The target was a YkgJ family cysteine cluster protein from Planctomycetota.

Target sequence: MADWFEEGLRFECIRCGRCCGGGPGAVWVTPVEAAAIADYLGITLEEFGRRYLRRFASGSLSLTEKPNYDCIFLENGRCAVYPVRPAQCRLFPFWKEHTTSRAAWEEGTGFCPGVGRGRLYTADEIRKILEEQA

Starting minibinder sequence: KFHFMSYRALKDELISIKEAVLNGESDEYIARMVHRIKKSVKRRLKDNKKALKIFEEIEEQVGKDKEKLLELLSELIQEVPPN

Predicted structure:
């Protein structure tokens, strides 16, 4: 079955920090990811949880936000924990929500200057990325 | 962040609003939680007229009928696509 992105999509993260802002939202963090970020920062997982996580009623954990809704790790226009960023950030823009149609792609990722630039992700690569999120 | 919430984020925000209502949080607090997700509801559910109508009713019921508000929130959660 052909996807609308059968010719692939171009993307290159230029580390512009725009996805770290843009209004309220959640950046999901698994326990494994939280431990990795805590290790990167040189602090305990307990301290990391107190300072950088918020818990949703569902039990899910998200990075907390600054008062202006920017991600807590947006510093000087860049992600302060880029090498260990959560999968949600690492796999952007290739989310289910963005790949359902060309319109969804354009509307959901158009803020990002790296979309439409850089290397070509093949349709097979995109499908594998989406399966990782399933 | 990311300008629009993922489906998972949107679902979890709706669950959090339900819990806030159940815990007796102020109407102002609940209204802010509802407003916080409005842009993402309109974007992510734009092709679901039922969901958009439910959200409009949610906006109307904050501070009014608590039982109806909880029912509407539960209905909207069911309309959010799975991850």
């Amino acid at each position: 079955m052909a996807d609308w992105f059968e010719e692939g999509l171009r993307f290159e993260c230029i580390r512009c920090g725009r996805c770290c802002g843009g209004g309220p939202g959640a950046v999901w963090v698994t326990p494994v990811e939280a431990a990795a970020i805590a290790d990167y920062l040189g602090i305990t997982l307990e301290e990391f949880g107190r300072r950088y996580l918020r818990r949703f009623a569902s039990g899910s954990l998200s990075l907390t936000e600054k008062p202006n809704y920017d991600c807590i790790f947006l510093e000087n226009g860049r992600c302060a924990v880029y090498p260990v960023r959560p999968a949600q950030c690492r796999l952007f823009p290739f989310w289910k929500e963005h790949t359902t149609s060309r319109a969804a792609w354009e509307e959901g990722t158009g803020f990002c200057p790296g979309v439409g630039r850089g290397r070509l992700y093949t349709a097979d690569e995109i499908r594998k990325i989406l399966e990782e999120q399933a | 962040k990311f300008h629009f919430m993922s489906y998972r984020a949107l679902k979890d925000e709706l669950i959090s609003i339900k819990e806030a209502v159940l815990n007796g949080e102020s109407d102002e607090y609940i209204a802010r939680m509802v407003h916080r997700i409005k842009k993402s509801v309109k974007r992510r559910l734009k092709d679901n007229k039922k969901a958009l109508k439910i959200f409009e009713e949610i906006e109307e019921q904050v501070g009014k009928d608590k039982e109806k508000l909880l029912e509407l929130l539960s209905e909207l959660i069911q309309e959010v696509p799975p991850n």

Nothing was measured in a lab: every structure and outcome here was a computed prediction.

## Step 1: positions 2, 46 and 47

Three binder loop residues changed: phenylalanine 2 to histidine, lysine 46 to arginine and aspartate 47 to histidine. The variant was a poorer predicted binder than the starting design. Phe2 had rested against the target's Cys19, Cys89, Phe92 and Trp95, and Lys46 had formed a salt bridge with its Glu107, while Asp47 had no lasting partner. The variant could not be placed reliably, so its contacts offered no explanation.

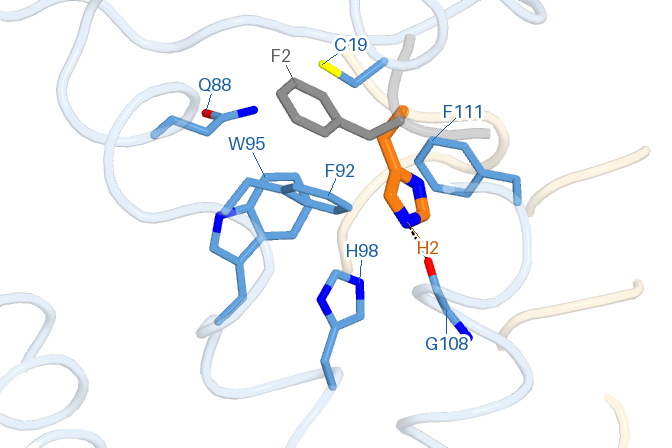
Phenylalanine 2 to histidine near the target's Cys19, Phe92 and Trp95, with the old side chain gray, the new one orange and target residues blue. Dashes in these pictures mark polar contacts in a single prediction; only those that persist from model to model count as bonds in the text.

## Step 2: positions 44, 82 and 83

Arginine 44 to glutamine, in the binder's second helix, came with proline 82 to tyrosine and asparagine 83 to histidine in its tail. The combination underperformed in silico. Arg44 had hydrogen-bonded to the target's His98, and the Pro82 backbone to its Lys96, which Asn83 only grazed. With no dependable structure for the variant, no single swap could be blamed.

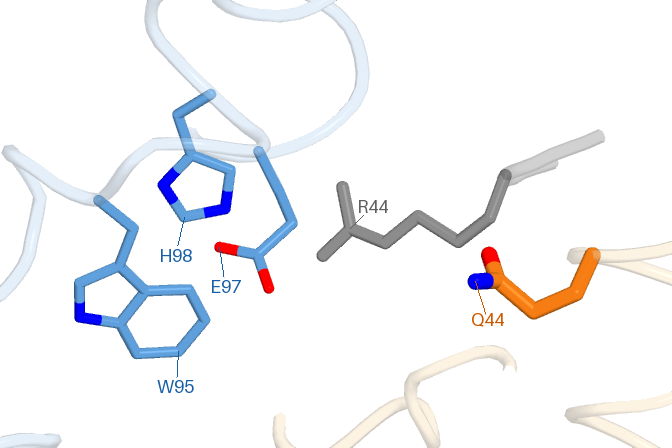
Arginine 44 to glutamine beside the target's Trp95, Glu97 and His98.

## Step 3: position 46

The loop swap lysine 46 to arginine was made alone, and predicted binding stayed about the same. Either positive side chain formed the salt bridge to the target's Glu107, so this swap by itself seemed unlikely to explain step 1. The starting sequence remained the best design so far.

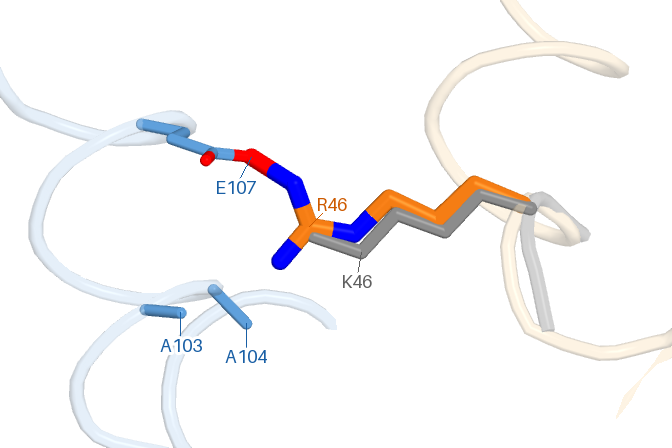
Lysine 46 to arginine near the target's Ala103, Ala104 and Glu107.

## Step 4: positions 1, 3 and 16

Lysine 1 to glycine and histidine 3 to asparagine altered the binder's N-terminal loop, and serine 16 to aspartate its first helix. The result was predicted to bind far better and became the best design so far.

Gly1 gave up the lysine's broad packing and its salt bridge to the target's Glu65, keeping a backbone hydrogen bond to Gly23. Asn3 still lay against the target's Phe111 and added a backbone bond to Gly21. Where Ser16 had only brushed the surface, Asp16 paired with the target's Arg54, packed against Phe56 and hydrogen-bonded to the Ala57 backbone. The binder's Arg44 also gained a salt bridge to the target's Glu97. This step alone could not divide the credit.

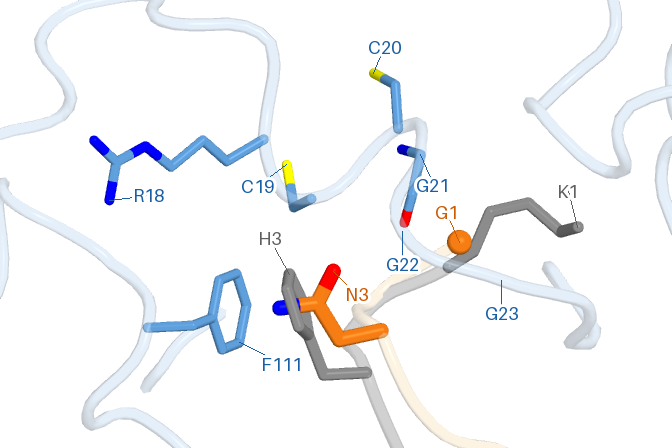
Lysine 1 to glycine and histidine 3 to asparagine beside target residues Arg18 through Gly23 and Phe111.

## Step 5: position 6

Changing serine 6 to histidine, just before the binder's first helix, made it less likely to bind, by the model. Serine had made only glancing contact, whereas histidine hydrogen-bonded to the target's Gln88 and Glu97 and packed against Trp95. These added contacts did not explain the decline, and the serine stayed.

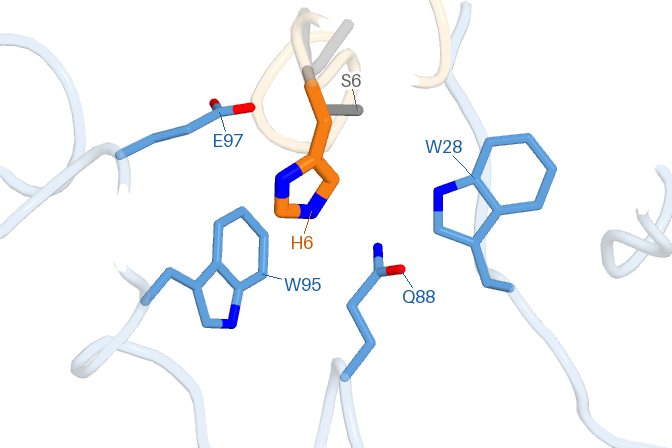
Serine 6 to histidine among the target's Trp28, Gln88, Trp95 and Glu97.

## Step 6: positions 8, 44 and 83

The binder took arginine 8 to methionine in the first helix, arginine 44 to phenylalanine in the second and asparagine 83 to histidine in the tail. It was predicted to bind worse than the best design so far. Arg8 had lain against the target's Trp28 and hydrogen-bonded to Ser60, and Arg44 had paired with its Glu97. None of the new side chains held a steady contact, and binder residues 1 and 2 lost backbone bonds. Trading two charged, hydrogen-bonding groups for nonpolar ones plausibly contributed.

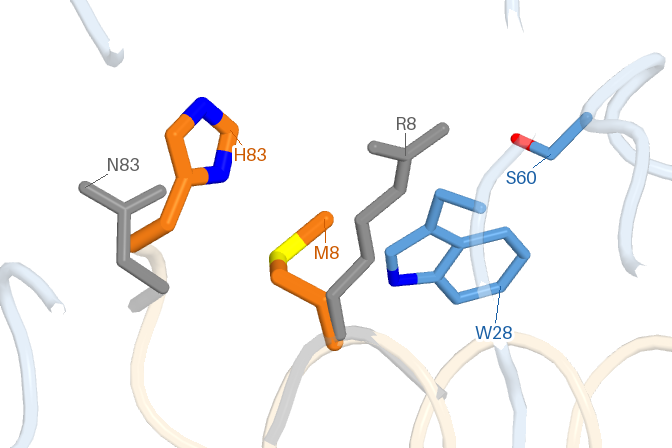
Arginine 8 to methionine and asparagine 83 to histidine, with the target's Trp28 and Ser60.

## Step 7: position 7

Tyrosine 7 to phenylalanine, in the binder's first helix, left predicted binding essentially unchanged. The tyrosine had only skimmed the target's Glu97, and phenylalanine found no regular partner, suggesting that the hydroxyl mattered little. The swap was not kept.

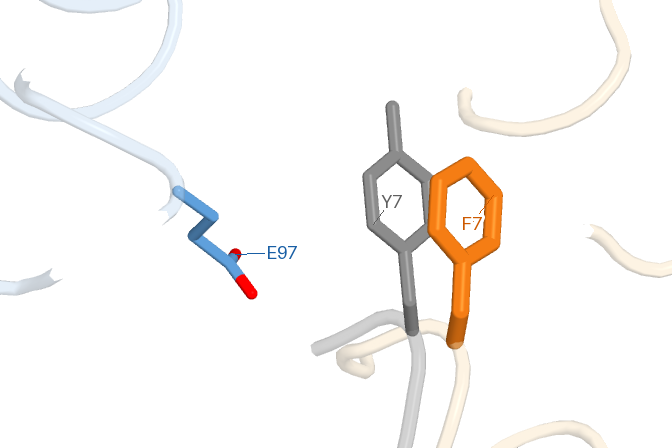
Tyrosine 7 to phenylalanine near the target's Glu97.

## Step 8: position 12

With aspartate 12 to glutamine in the first helix, the binder performed about equally in silico. Glutamine preserved the packing against the target's Trp28 and Phe56 and the hydrogen bond to Ser58. The target's Ser60 lost its bonds to binder residues 8 and 12, and its Arg54 lost the salt bridge to the binder's Asp16. A neutral polar group was apparently tolerated, but the aspartate was retained.

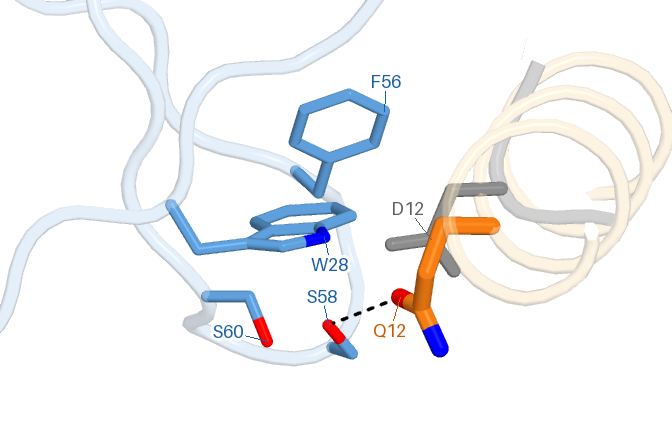
Aspartate 12 to glutamine beside the target's Trp28, Phe56, Ser58 and Ser60.

## Step 9: positions 8, 12 and 44

Arginine 8 to isoleucine and aspartate 12 to isoleucine, both in the binder's first helix, accompanied arginine 44 to lysine in the second. This was a far poorer predicted binder, with no trustworthy placement on the target. Isoleucine side chains could not supply the hydrogen bonds that Arg8 and Asp12 had made to the target's serines, whereas lysine preserved the charge that had faced its Glu97. The isoleucines were therefore the likelier cause, though neither was tested alone.

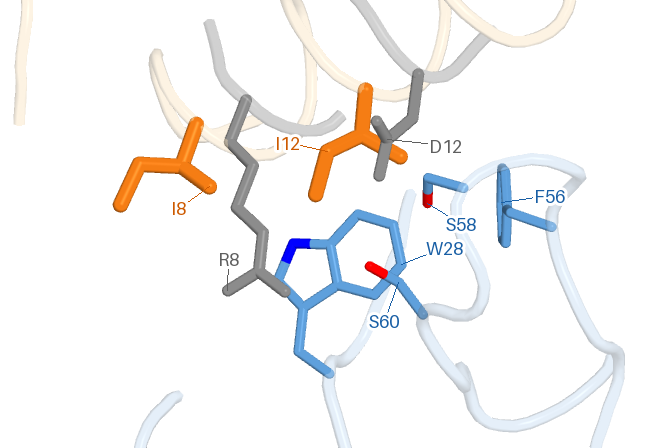
Aspartate 12 to isoleucine and arginine 8 to isoleucine near the target's Trp28, Phe56, Ser58 and Ser60.

## Step 10: position 16

The swap aspartate 16 to serine restored the binder's original first-helix residue, and the design underperformed by a wide margin in silico. Serine still hydrogen-bonded to the target's Ala57 backbone but lost the Arg54 salt bridge and the Phe56 packing. This isolated Asp16 as important and suggested it had contributed much to step 4. The salt bridge was probably not the whole reason, since it had vanished without penalty in step 8.

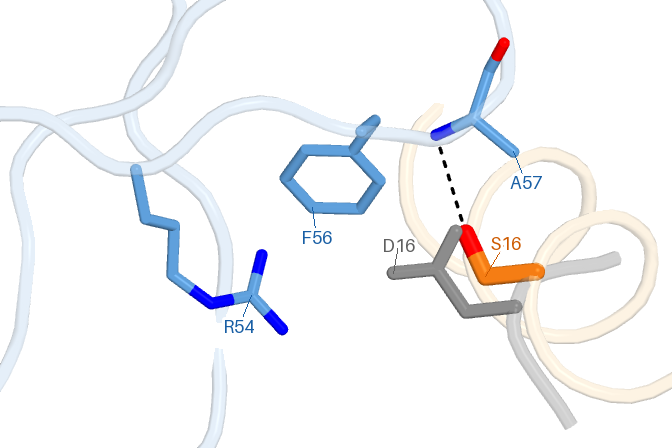
Aspartate 16 to serine beside the target's Arg54, Phe56 and Ala57.

## Step 11: positions 2, 39 and 44

Phenylalanine 2 to alanine in the N-terminal loop was combined with lysine 39 to tyrosine and arginine 44 to asparagine in the second helix. By the model, the binder was much less likely to bind. Alanine only brushed the hydrophobic patch around the target's Cys19 and Trp95 that the ring had covered. Tyr39 lost the lysine's hydrogen bond to the target's Gly22 backbone, and Asn44 lost the pairing with its Glu97. The binder's Arg43 also let go of the target's Glu107. Any of these losses could have mattered.

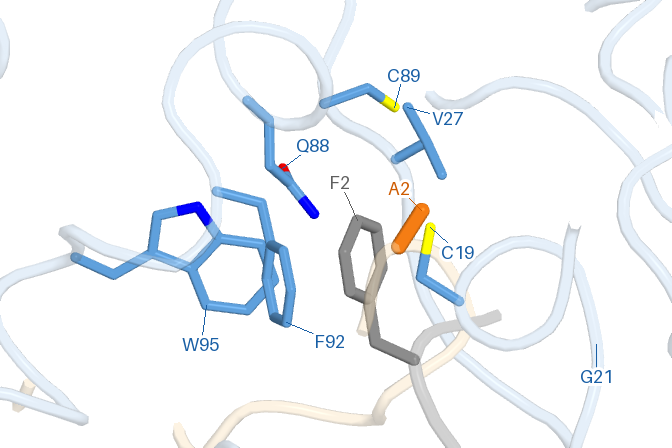
Phenylalanine 2 to alanine among the target's Cys19, Cys89, Phe92 and Trp95.

## Step 12: positions 2, 15 and 36

The swaps were phenylalanine 2 to valine in the binder's N-terminal loop, isoleucine 15 to methionine in its first helix and arginine 36 to asparagine in its second. Predicted binding was far worse. Ile15 had hardly reached the target, but Arg36 had packed against its Pro24 and Tyr69 and paired with Glu65. Shortening the side chains at both 2 and 36 may have removed too much support, although the variant's position was too uncertain to check.

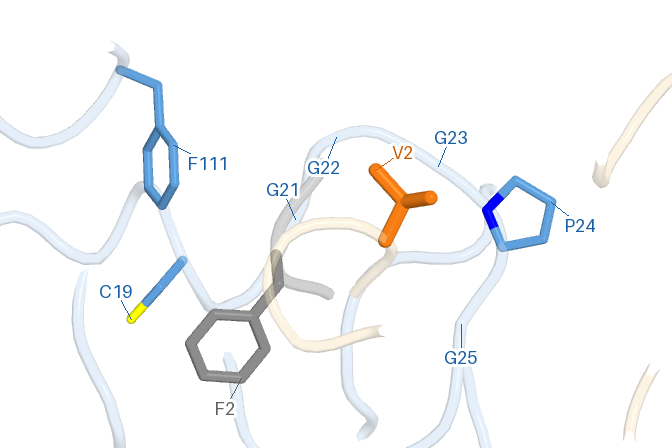
Phenylalanine 2 to valine near the target's Cys19, Gly21 through Gly25, and Phe111.

## Step 13: position 8

Arginine 8 to glutamate, alone in the first helix, produced a much poorer predicted binder. Glutamate lay against the target's Ser58, abandoning the arginine's contacts with Trp28 and Ser60. The whole binder shifted, and its Gly1, Asn3 and Asp12 each lost a contact. Together with steps 6 and 9, this suggested that the site favored arginine's flat, positive head group, which can both lie against a tryptophan ring and donate hydrogen bonds.

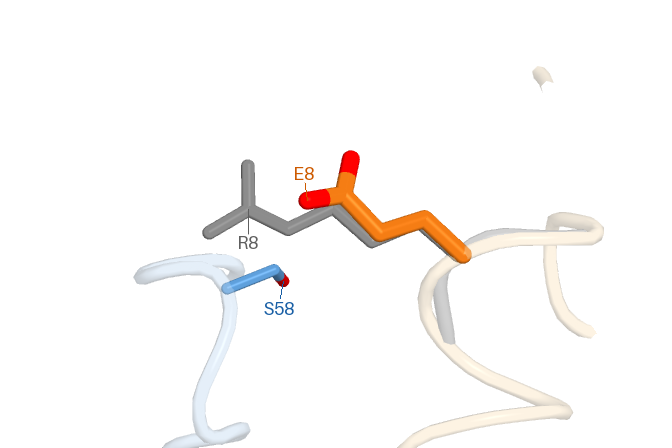
Arginine 8 to glutamate near the target's Ser58, with the old binder laid onto the new pose.

## Step 14: position 13

After glutamate 13 to glutamine in the first helix, the binder was about as likely to bind, by the model. Glutamine kept the packing against the target's Phe56 but lost the salt bridge to Arg54, so that charge seemed dispensable. The binder's Phe2 also moved from the target's Cys19 and Cys89 toward Gly22 and Gly23. The swap was not carried forward.

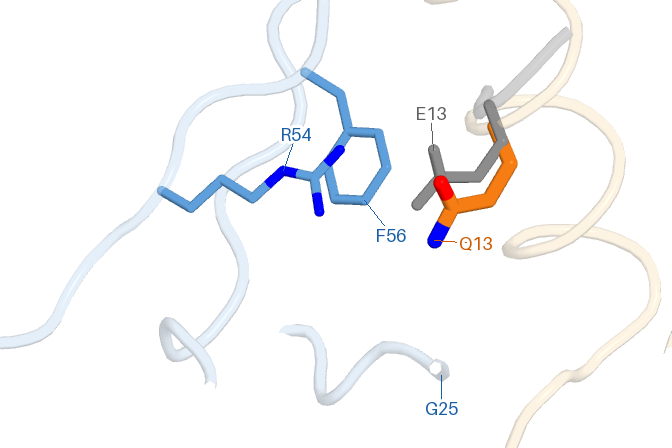
Glutamate 13 to glutamine beside the target's Gly25, Arg54 and Phe56.

## Step 15: positions 1, 4 and 36

Glycine 1 to phenylalanine and phenylalanine 4 to leucine in the N-terminal loop came with arginine 36 to leucine in the second helix. The binder underperformed the best design so far in silico. Phe1 packed broadly, including against the target's Cys20, Val27, Glu65 and Cys71, while position 4 remained peripheral. Leu36 kept the contacts with the target's Pro24 and Tyr69 but could not pair with Glu65, and the binder's Asp16 and Arg44 lost their salt bridges too. The extra packing apparently did not compensate.

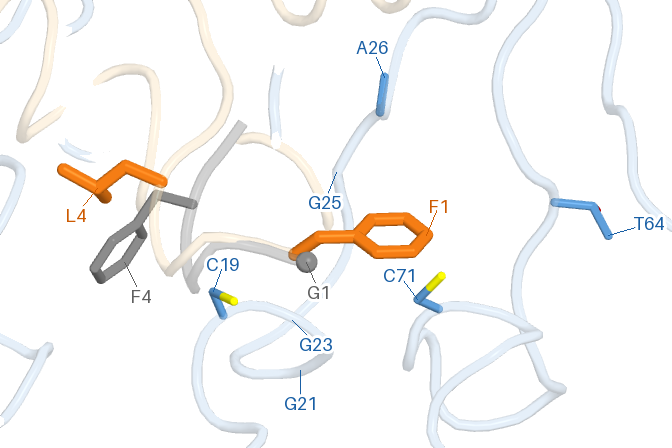
Glycine 1 to phenylalanine and phenylalanine 4 to leucine near the target's Cys19, Gly23, Gly25 and Cys71.

## Step 16: positions 5, 15 and 36

Methionine 5 to arginine in the N-terminal loop joined two helix swaps, isoleucine 15 to valine and arginine 36 to leucine. The variant was predicted to bind far worse and had no reliable docked structure. The binder's Met5 and Arg36 had both leaned on the target's Pro24, while Ile15 was marginal. Adding a charge at that nonpolar contact while removing a partner of the target's Glu65 was a plausible but unproven cause.

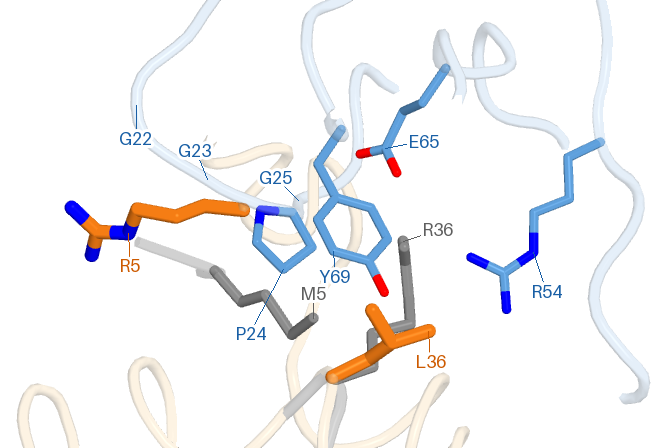
Arginine 36 to leucine and methionine 5 to arginine near the target's Pro24, Glu65 and Tyr69, with the variant laid onto the earlier design's pose.

## Step 17: position 12

Aspartate 12 to glutamate, in the first helix, gave a better predicted binder, which became the best design so far. Glutamate kept the same target partners: Trp28, Phe56, Ser58 and Ser60. Elsewhere, the binder's Met5 and Arg36 gained contacts with the target's Gly25. Length alone seemed insufficient, since the similarly sized glutamine had brought no gain. A longer carboxylate may have held both serines in a more comfortable geometry.

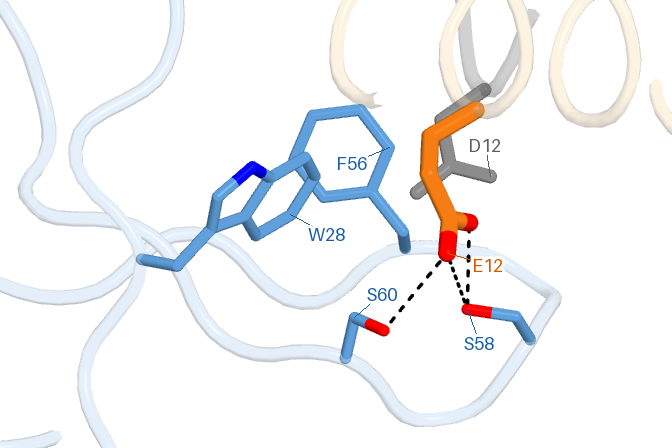
Aspartate 12 to glutamate beside the target's Trp28, Phe56, Ser58 and Ser60.

## Step 18: positions 2, 4 and 44

Phenylalanine 2 to histidine and phenylalanine 4 to proline in the N-terminal loop were made with arginine 44 to lysine in the second helix. The combination outperformed the best design so far in silico and replaced it.

His2 left the hydrophobic patch for roughly the site Lys1 had first occupied, around the target's Cys20, Gly25 and Cys71. There it hydrogen-bonded to the target's Glu65 and to the backbones of Gly23, Gly25 and Tyr69, as a phenyl ring could not. Pro4 packed against the target's Phe111, and Lys44 kept the Glu97 salt bridge. Gly1 and Asn3 gained hydrogen bonds, while the binder's Asp16 lost its salt bridge and Arg36 and Lys39 each lost a hydrogen bond. Since His2 had also appeared in the poorer variant of step 1, its value may have depended on the surrounding swaps.

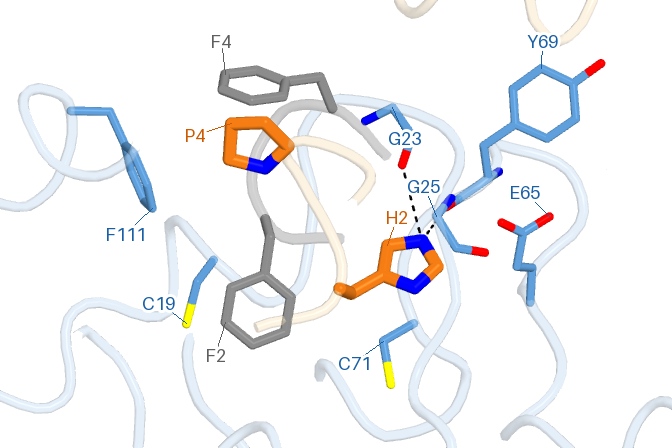
Phenylalanine 2 to histidine and phenylalanine 4 to proline near the target's Cys19, Gly23, Glu65, Tyr69 and Phe111, with the old binder laid onto the new pose.

## The resulting design

The best design overall combined steps 4, 17 and 18. It was predicted to bind far better than the start, with a confidently modelled interface.

Final sequence: GHNPMSYRALKEELIDIKEAVLNGESDEYIARMVHRIKKSVKRKLKDNKKALKIFEEIEEQVGKDKEKLLELLSELIQEVPPN

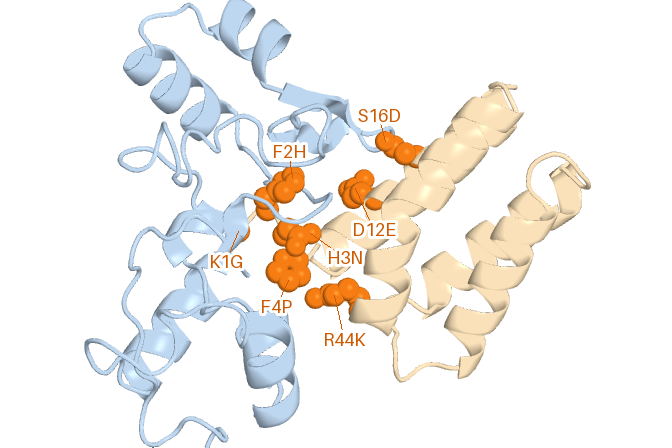
The whole final complex, with the target pale blue, the binder pale orange and side chains that differ from the start as orange spheres.

## What the predictions favored

The clearest preferences lay where the binder's first helix met the target's Trp28 and residues 54 to 60. The predictions favored arginine at binder position 8, glutamate at 12 and aspartate at 16, each combining contact with an aromatic ring and hydrogen bonding. Position 13 tolerated a neutral amide.

Along the target's glycine-rich loop, they favored the binder's Gly1, His2, Asn3 and Pro4 as a set, with the first three supplying hydrogen bonds and Met5 resting on the target's Pro24. With less direct evidence, they favored positive side chains at binder positions 36, 44 and 46, facing the target's Glu65, Glu97 and Glu107 respectively.

The binder swaps to avoid, by these predictions, were glutamate at 8, serine at 16 and histidine at 6. Nonpolar residues at 8 or 12, small ones at 2, and uncharged ones at 36 or 44 also fared poorly, though only in combinations. Extra contacts alone did not reliably improve predicted binding.